Mutating a minibinder against a Dabb family protein

The target is a Dabb family protein from Mycobacteriales, possibly a single domain of it.

Target sequence: TSHTPPPARHQGAPSPAGYAEPARIYRALLVAVDPRTDPAQVATFESETAAMPDYIHTIGASQLSRDDSGSGWTHVWEQEFTDLDGLTGPYMTHPYHWAHIDRWFDPERGSKIVTRLCHSFGALAWPVLPAT

Starting binder sequence: MLSDREVDEIAFLILIVFALARLRPERAKEIKEQIKKRYGLDDEGFKAFVEELKRELSGAVELPDDMSPEEAQDIINKLRNVRFSRLRRRRR

The predicted pose of the binder on its target:
């Protein structure tokens, strides 16, 4: 554009294009589960989410943690993918993702319990999460 | 000396640390320590990087004490290159 394009350091999350090998993708998500949700439903959501790497092999690491701050956000979910294609392809299109994850976010697919979601991701040369 | 790629990696992770600071302070501290170890930064070097990041953001956001997750995400979005924008959509 005719505007000042951002310098490389101002472009946000690191780009995978600059790596000699396919860059790992680190992703962090903040999740708000409706506080009125039955605790058994929350436990099922957590269990199904934690099991994703068993089905979606481009997930190199995953960690779901409860938030203890009382901020309205209830969970922090961190993920690492083998490369960008692993996130945009197998992860997003996997039947497990559709059947066991989307059901918590979309009332047409199941019992929507998640009311807010924020996330970001970027390429890193090293793992932030321990391998699963 | 840090490469441009390493600078981008550190900036991204620092914004994650700020986003997590209230929600998961122990995890935010762990990531901060990982940054310092991985990039060879001591406490002074880390603080200097944070001050440079604040300056590059042109003072648009007061970091880090009470940054909300939405504010942190807005800053990260402003720092992303275009190629990643489609992958930041909400889960369906």
């Amino acid at each position: 554009t005719s505007h000042t394009p951002p310098p490389a350091r101002h472009q946000g999350a690191p780009s995978p294009a600059g790596y000699a090998e396919p860059a790992r993708i680190y992703r962090a998500l903040l999740v708000a589960v409706d506080p009125r949700t039955d605790p058994a439903q929350v436990a099922t959501f957590e269990s199904e989410t934690a099991a994703m790497p068993d089905y979606i092999h481009t997930i190199g690491a995953s960690q779901l943690s409860r938030d203890d701050s009382g901020s309205g956000w209830t969970h922090v979910w961190e993920q690492e993918f083998t490369d960008l294609d692993g996130l945009t392809g197998p992860y997003m299109t996997h039947p497990y993702h559709w059947a066991h994850i989307d059901r918590w976010f979309d009332p047409e697919r199941g019992s929507k319990i998640v009311t807010r979601l924020c996330h970001s991701f970027g390429a890193l040369a090293w793992p932030v999460l321990p391998a699963t | 000396m840090l490469s441009d790629r390493e600078v981008d990696e550190i900036a991204f992770l620092i914004l994650i640390v700020f986003a997590l600071a209230r929600l998961r302070p122990e995890r935010a501290k762990e990531i901060k320590e990982q940054i310092k170890k991985r990039y060879g930064l001591d406490d002074e070097g880390f603080k200097a990087f944070v001050e440079e990041l604040k300056r590059e953001l042109s003072g648009a956001v007061e970091l880090p004490d009470d940054m909300s997750p939405e504010e942190a995400q807005d800053i990260i979005n402003k720092l992303r290159n275009v190629r990643f924008s489609r992958l930041r959509r909400r889960r369906r």

All structures and changes in binding described here come from computer prediction, not from laboratory measurement.

1. The R27E mutation reverses a charge in the binder's second helix, where Arg27 lies against target Glu78 and forms a salt bridge with it. The calculation strongly disfavors this variant, and the starting design remains the parent sequence. No reliable complex emerges, but the likely cause is that an attraction has become a repulsion between carboxylates.

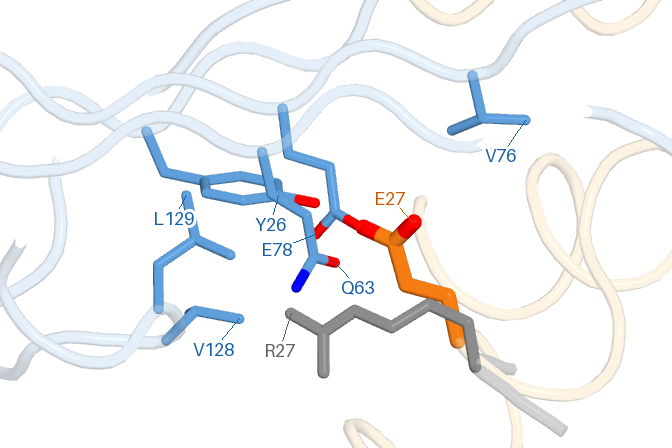
R27E laid onto the parent's pose near target Gln63, Glu78 and Val128, with the old side chain gray, the new one orange and target residues blue. Here and below, any dashes link polar atoms that lie close in one sampled model; the text counts only contacts that most of the models share.

2. D8E and R80L are made together. Binder Asp8, in the first helix, rests on target Pro14, and Arg80, in the fourth, rests on target Gly12. The pair is predicted to be tolerated, without gain, and is not kept. The binder shifts and neither new residue holds a steady contact, suggesting that these links to the target's N-terminal loop are dispensable.

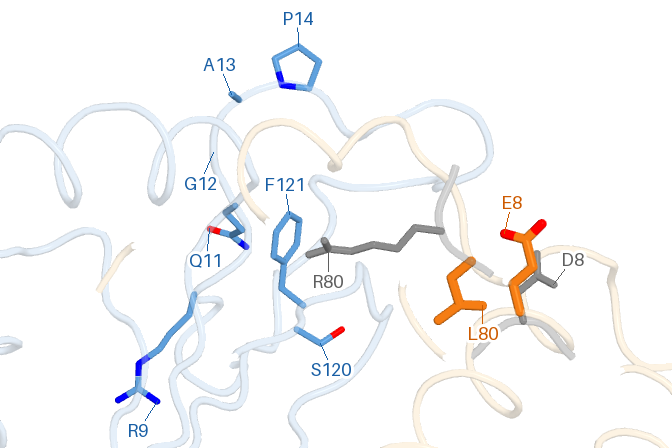
R80L and D8E, with target Gln11, Gly12, Ala13 and Pro14.

3. R80Y puts an aromatic ring in place of the arginine that touches target Gly12. The calculation is indifferent, so the parent sequence stands. In a shifted pose, Tyr80 lies on target Pro14, binder Gln73 reaches target Cys118, and binder Arg92 meets target Tyr91 and Phe105. New contacts evidently need not improve predicted binding.

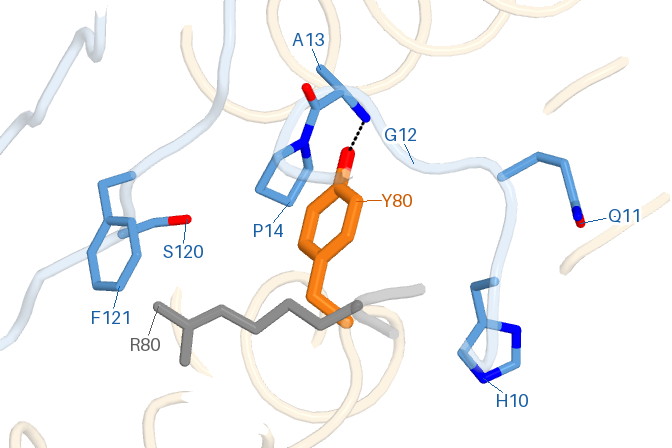
R80Y, with target Gly12, Ala13, Pro14 and Phe121.

4. R91T shortens and neutralizes a residue in the binder's C-terminal tail that has no steady partner on the target. Predicted binding is essentially unchanged, and the mutation is set aside. The pose moves, but Thr91 finds no partner either, as might be expected outside the interface.

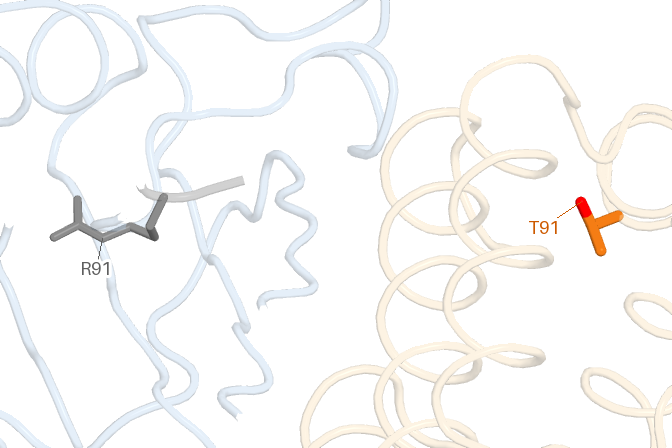
R91T, with the old binder laid onto the new pose and no target residue close enough to draw.

5. Binder Glu70, in the fourth helix, forms a salt bridge with Arg116 on a target strand, and E70S removes its charge. The variant is predicted to be tolerated but does not displace the parent sequence. The binder settles differently, with no lasting contact from Ser70. This ion pair appears to matter much less than the one at Arg27.

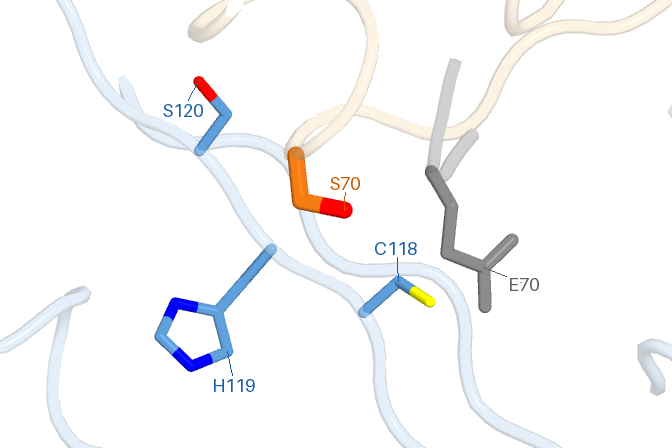
E70S, with the old binder laid onto the new pose beside target Cys118, His119 and Ser120.

6. F84Y adds a hydroxyl to a binder loop residue that makes no consistent target contact. It is neither favored nor disfavored by the calculation and is dropped. Tyr84 also stays unengaged. As the pose shifts, binder Gln73 meets target Cys118 and binder Arg80 hydrogen-bonds to the backbone of target Phe121, with no apparent benefit.

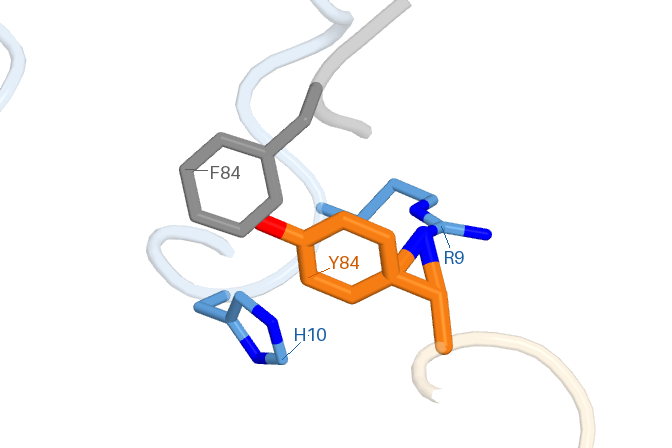
F84Y, with the old binder laid onto the new pose near target Arg9 and His10.

7. R27N replaces the binder arginine paired with target Glu78 by a short, neutral amide. This is predicted to be severely damaging and is rejected. The complex can no longer be modelled with confidence. Asparagine carries no negative charge, so repulsion alone cannot explain the results at this position; arginine's positive charge, its reach or both seem to be needed.

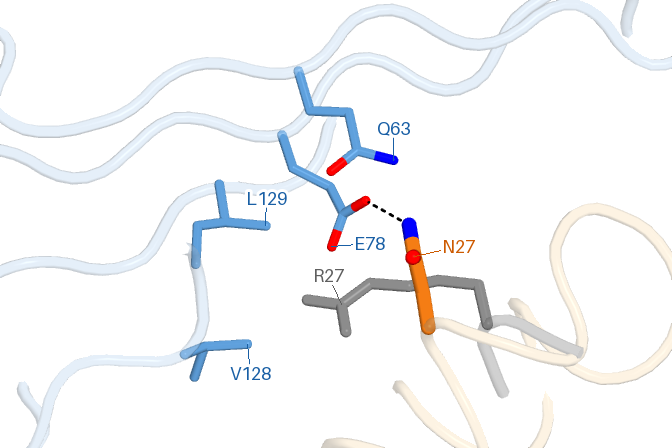
R27N, with target Gln63, Glu78, Val128 and Leu129.

8. Q34I places a branched hydrocarbon in the binder's second helix, where Gln34 lies on target Trp126 and hydrogen-bonds to the backbone of Val128. The calculation finds little difference, and the parent sequence is retained. Ile34 touches Val128 instead, and in the altered pose binder Phe12 gains target Leu124. However, binder Leu13 loses its contact with Trp126, Tyr39 its hydrogen bond to Trp126, and Arg27 its packing against target Glu78. Gains and losses may cancel.

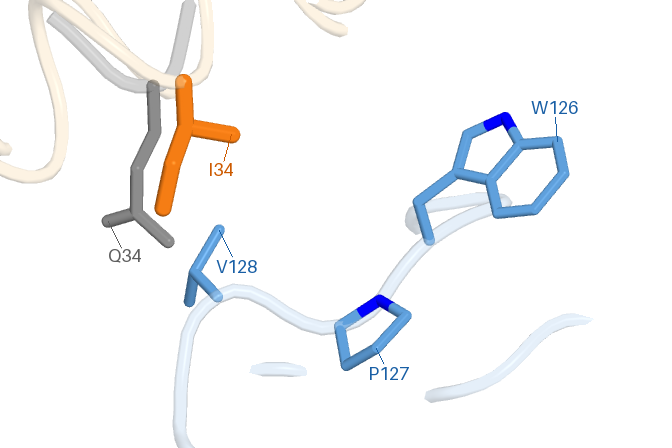
Q34I, with target Trp126, Pro127 and Val128.

9. R91V tries a small hydrophobic residue at the tail position where arginine has no regular target contact. The predicted effect is negligible, and the mutation is not adopted. Val91 likewise remains free. The pose shifts and binder Glu9 loses its hydrogen bond to target Tyr19, which suggests that this bond is expendable.

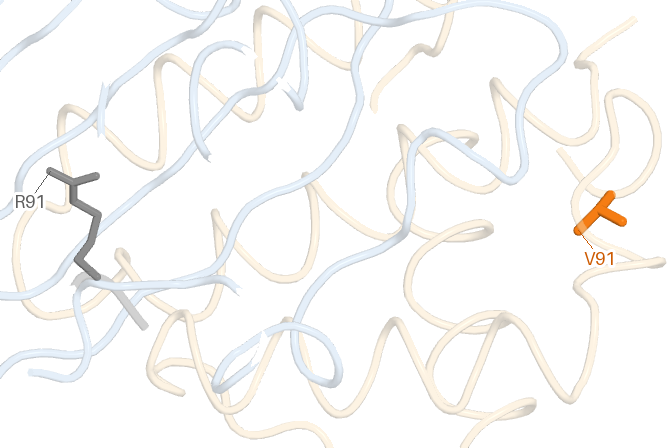
R91V, with the old binder laid onto the new pose and no target residue within drawing range.

10. R22Q removes a charge from the binder's first helix, where Arg22 only grazes target Asp67 and Ser69. The variant is predicted to be tolerated, with no advantage, and the parent sequence stays. Gln22 just brushes Ser69. The binder moves, bringing its Gln73 to target Cys118 and breaking the hydrogen bond between its Glu9 and target Tyr19. Arginine seems to contribute little at this edge.

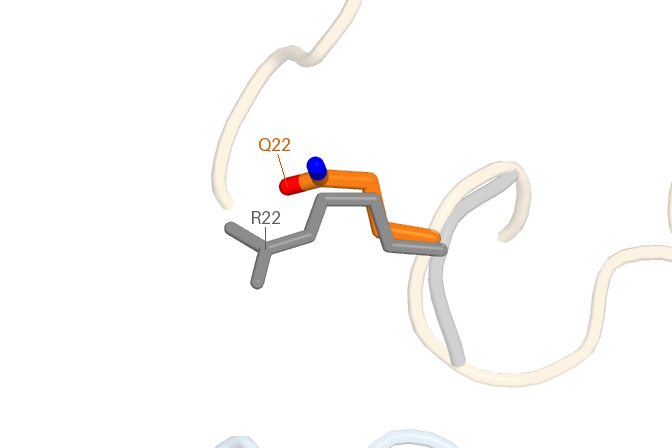
R22Q, with no target residue near enough to be shown.

11. D8Q exchanges the binder aspartate that rests on target Pro14 for a longer, neutral residue. The calculation registers no real change, and the variant is passed over. In the shifted pose Gln8 has no steady contact. As with glutamate here, leaving Pro14 appears to cost little.

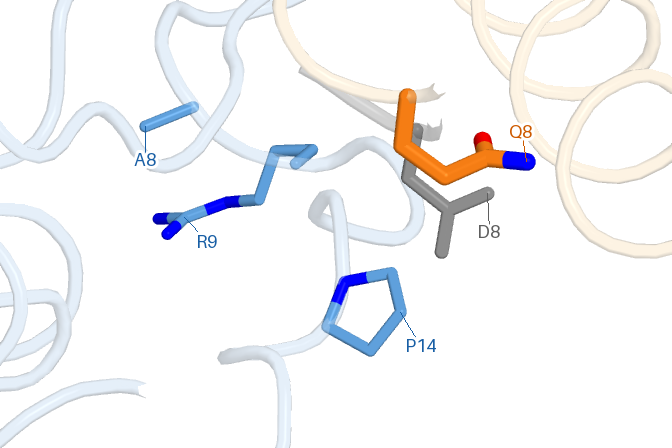
D8Q, with target Ala8, Arg9 and Pro14.

12. R80P introduces proline late in the binder's fourth helix, replacing the arginine against target Gly12. This mutation is favored by the calculation, and the variant becomes the parent sequence. Pro80 only skims target Gln11 and Gly12, while binder Gln73 gains target Cys118. That contact also appeared in variants that brought no gain, so the contacts do not explain the result. A compact residue may simply sit more easily beside this loop.

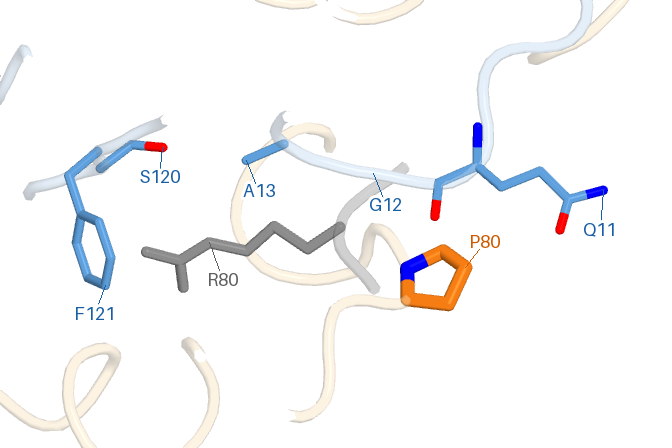
R80P, with target Gln11, Gly12, Ala13 and Phe121.

13. F12L removes an aromatic ring from the binder's first helix. In the starting complex, Phe12 nestles among target Ala13, Pro14, Tyr26, Phe121 and Gly122. The mutation is heavily disfavored by the calculation and is discarded. No dependable pose is found. Leucine is also hydrophobic, so the site probably needs the size and flat face of the ring.

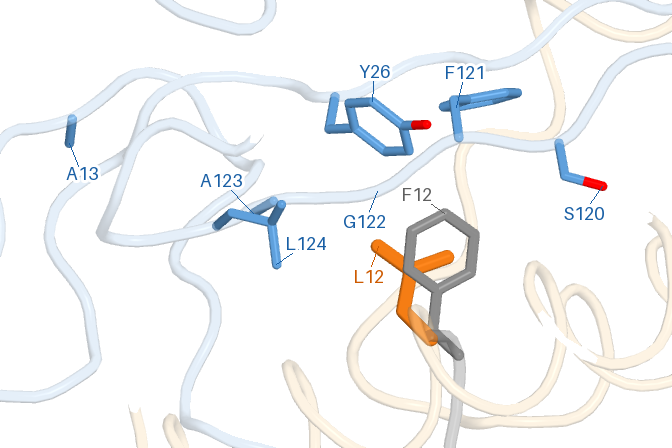
F12L, with target Ala13, Tyr26, Phe121, Gly122 and Leu124.

14. R22N is combined with N81S. Binder Arg22 now makes only a glancing contact with target Ser69, and Asn81, in the fourth helix, has no steady partner. Together they are predicted to be neutral, and neither is kept. The pose shifts, with Asn22 just reaching target Asp67 and Ser69 and Ser81 still unengaged, consistent with both positions being peripheral.

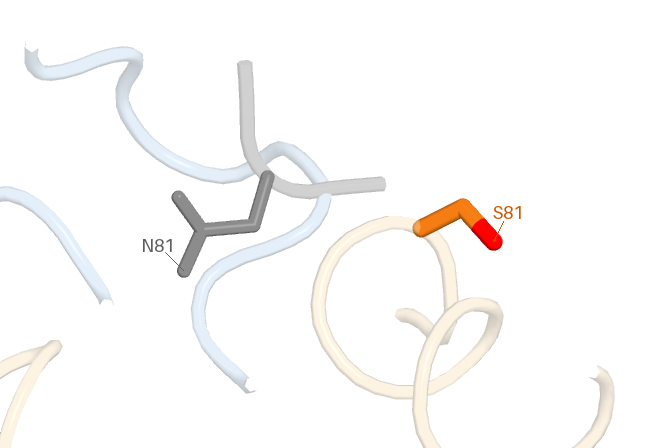
N81S, with the old binder laid onto the new pose and no target residue close enough to appear.

15. E9L makes a residue in the binder's first helix nonpolar. Glu9 lies against target Tyr19 and Leu124 and hydrogen-bonds to Tyr19 and the backbone of Ala125. The calculation marks this variant as highly damaging, so the parent sequence is unchanged. Leu9 holds no contact, and the helix is repositioned: binder Leu13 and Ile16 gain contacts along target Ser120 to Gly122, but Arg5 leaves target Tyr19 and Phe12 leaves target Tyr26 and Gly122. Since the Tyr19 bond was lost harmlessly before, the bond to Ala125, which leucine's side chain cannot form, is the likelier anchor.

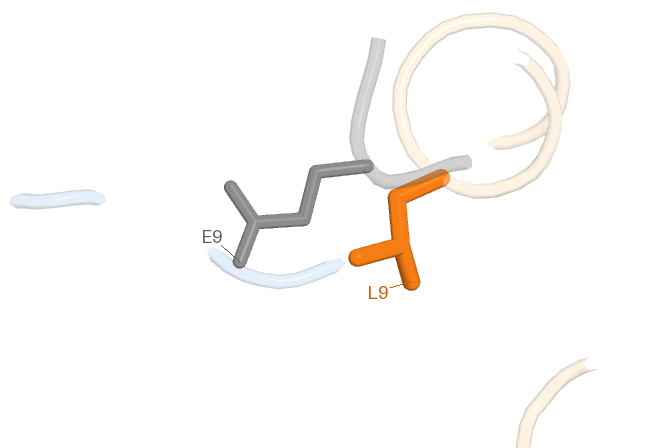
E9L, with the old binder laid onto the new pose and no target residue in range.

16. R22Q is now made in the parent sequence carrying Pro80, where binder Arg22 lightly touches target Ser69. It is predicted to be advantageous and is carried forward. Gln22 merely skirts target Asp67, Ser69 and Ser71, and the clearer changes lie in the fourth helix. Binder Pro69 leaves target Leu30 and Trp73, while binder Gln73 gains Leu30 and hydrogen bonds to the backbones of target Ala28 and Ser120. The benefit may therefore be indirect. The same mutation was neutral in variant 10, so its effect appears to depend on the surrounding sequence.

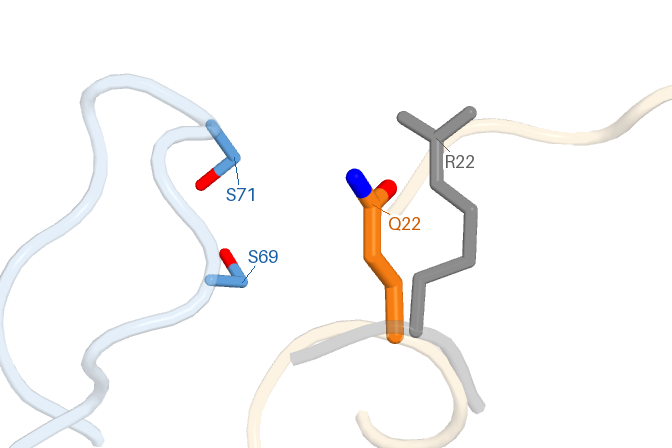
R22Q, with target Ser69 and Ser71.

17. D4W and R27M are introduced together. Binder Asp4, in the first helix, has no stable target contact, whereas Arg27 pairs with target Glu78 and now also hydrogen-bonds to the backbone of Val128. The combination is sharply disfavored by the calculation, and both mutations are dropped. It yields no trustworthy pose. Their effects cannot be separated, but methionine offers length without charge, and its loss of the salt bridge would fit the earlier results at position 27.

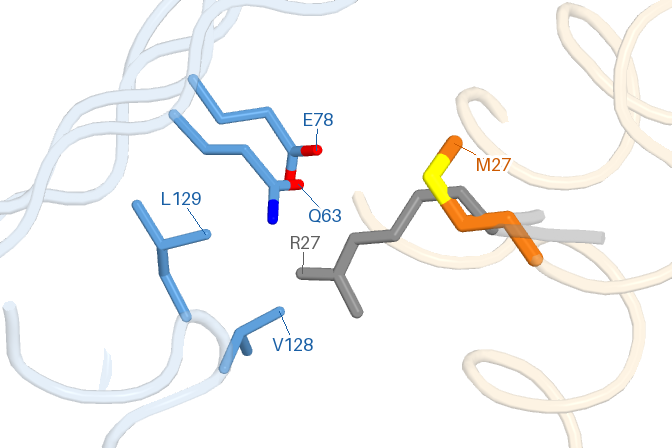
R27M laid onto the parent's pose, with target Gln63, Glu78, Val128 and Leu129.

18. Q34M and Q73M turn binder glutamines into methionines. Gln34 lies on target Trp126 and bonds to the Val128 backbone. Gln73 touches target Leu30, Cys118 and His119 and hydrogen-bonds to Ala28 and Ser120. The calculation favors the pair, giving a new parent sequence. Met34 contacts both Trp126 and Val128, while Met73 spreads over Ala28, Leu30, Cys118, His119 and Ser120 and bonds to Ser120 through its own backbone. Binder Glu70 and Asn77 gain hydrogen bonds to target Trp73 and Ser120, respectively, although binder Glu9 leaves target Pro14 and Tyr19. Flexible nonpolar chains plausibly suit both largely hydrophobic patches, but neither mutation can be credited alone.

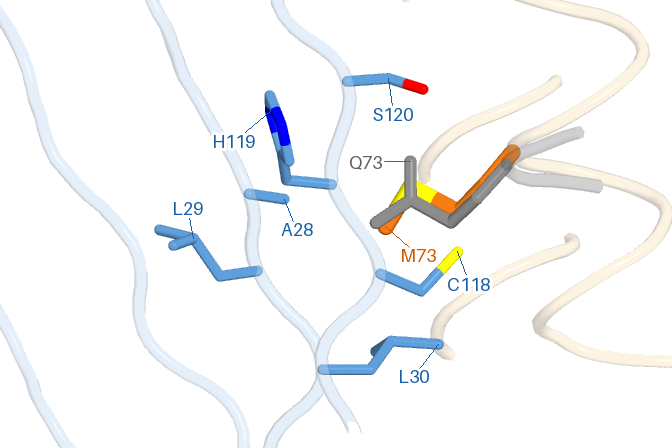
Q73M, with target Ala28, Leu30, Cys118, His119 and Ser120.

19. P80I replaces the binder proline, which now rests on target Gln11, with isoleucine. The mutation is predicted to be tolerated without improvement, so Pro80 stays. Ile80 touches target Ala13 instead, and binder Leu87 picks up target Met92. Proline's ring is apparently not essential in this background.

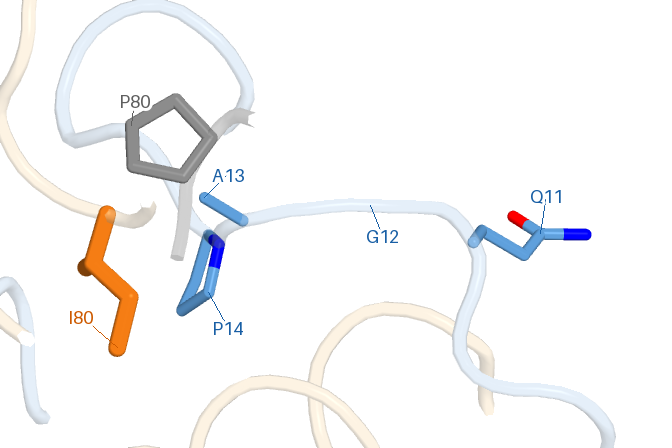
P80I, with target Gln11, Gly12, Ala13 and Pro14.

The best design is variant 18, which carries R22Q, Q34M, Q73M and R80P. The calculation favors it greatly over the starting design and models its interface with confidence.

Final binder sequence: MLSDREVDEIAFLILIVFALAQLRPERAKEIKEMIKKRYGLDDEGFKAFVEELKRELSGAVELPDDMSPEEAMDIINKLPNVRFSRLRRRRR

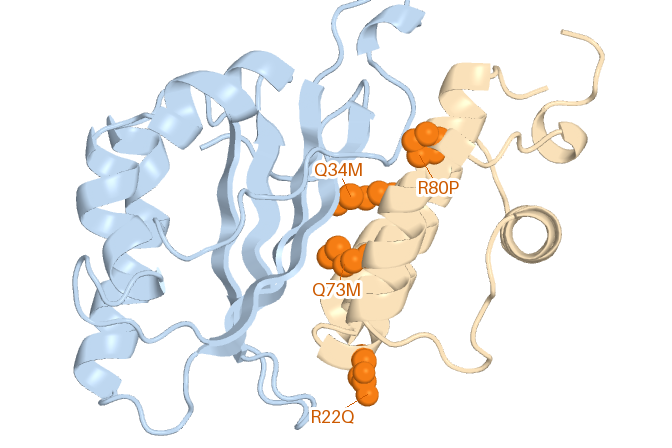
The whole final complex, with the target pale blue, the binder pale orange and side chains that differ from the start shown as orange spheres.

For this target, the predictions most clearly favor keeping arginine at binder position 27 to pair with target Glu78, phenylalanine at 12 to cover target Tyr26, Phe121, Gly122 and Leu124, and glutamate at 9 to bond with the target's Ala125 backbone. They argue against acidic or neutral replacements for Arg27, and against leucine at either 9 or 12.

Around these anchors, the modelled interface is largely hydrophobic. Binder Leu13, Ile16, Leu20 and Leu23 lie across target Leu124, Trp126, Tyr26, Val76, Leu30 and Trp73, while binder Arg24 bonds to target Ser65, and binder Arg38 and Tyr39 flank Trp126. None of these binder residues was mutated, so their importance is inferred from structure alone. Methionines at 34 and 73 are favored as a pair, the first against target Trp126 and Val128 and the second across the strands bearing Leu30 and Cys118.

At the edges, the predictions favor proline at binder position 80, with isoleucine about as good, and glutamine at 22 once Pro80 is present. The changes tried at binder positions 8, 70, 81, 84 and 91 make little difference to predicted binding, so these positions appear to allow more freedom.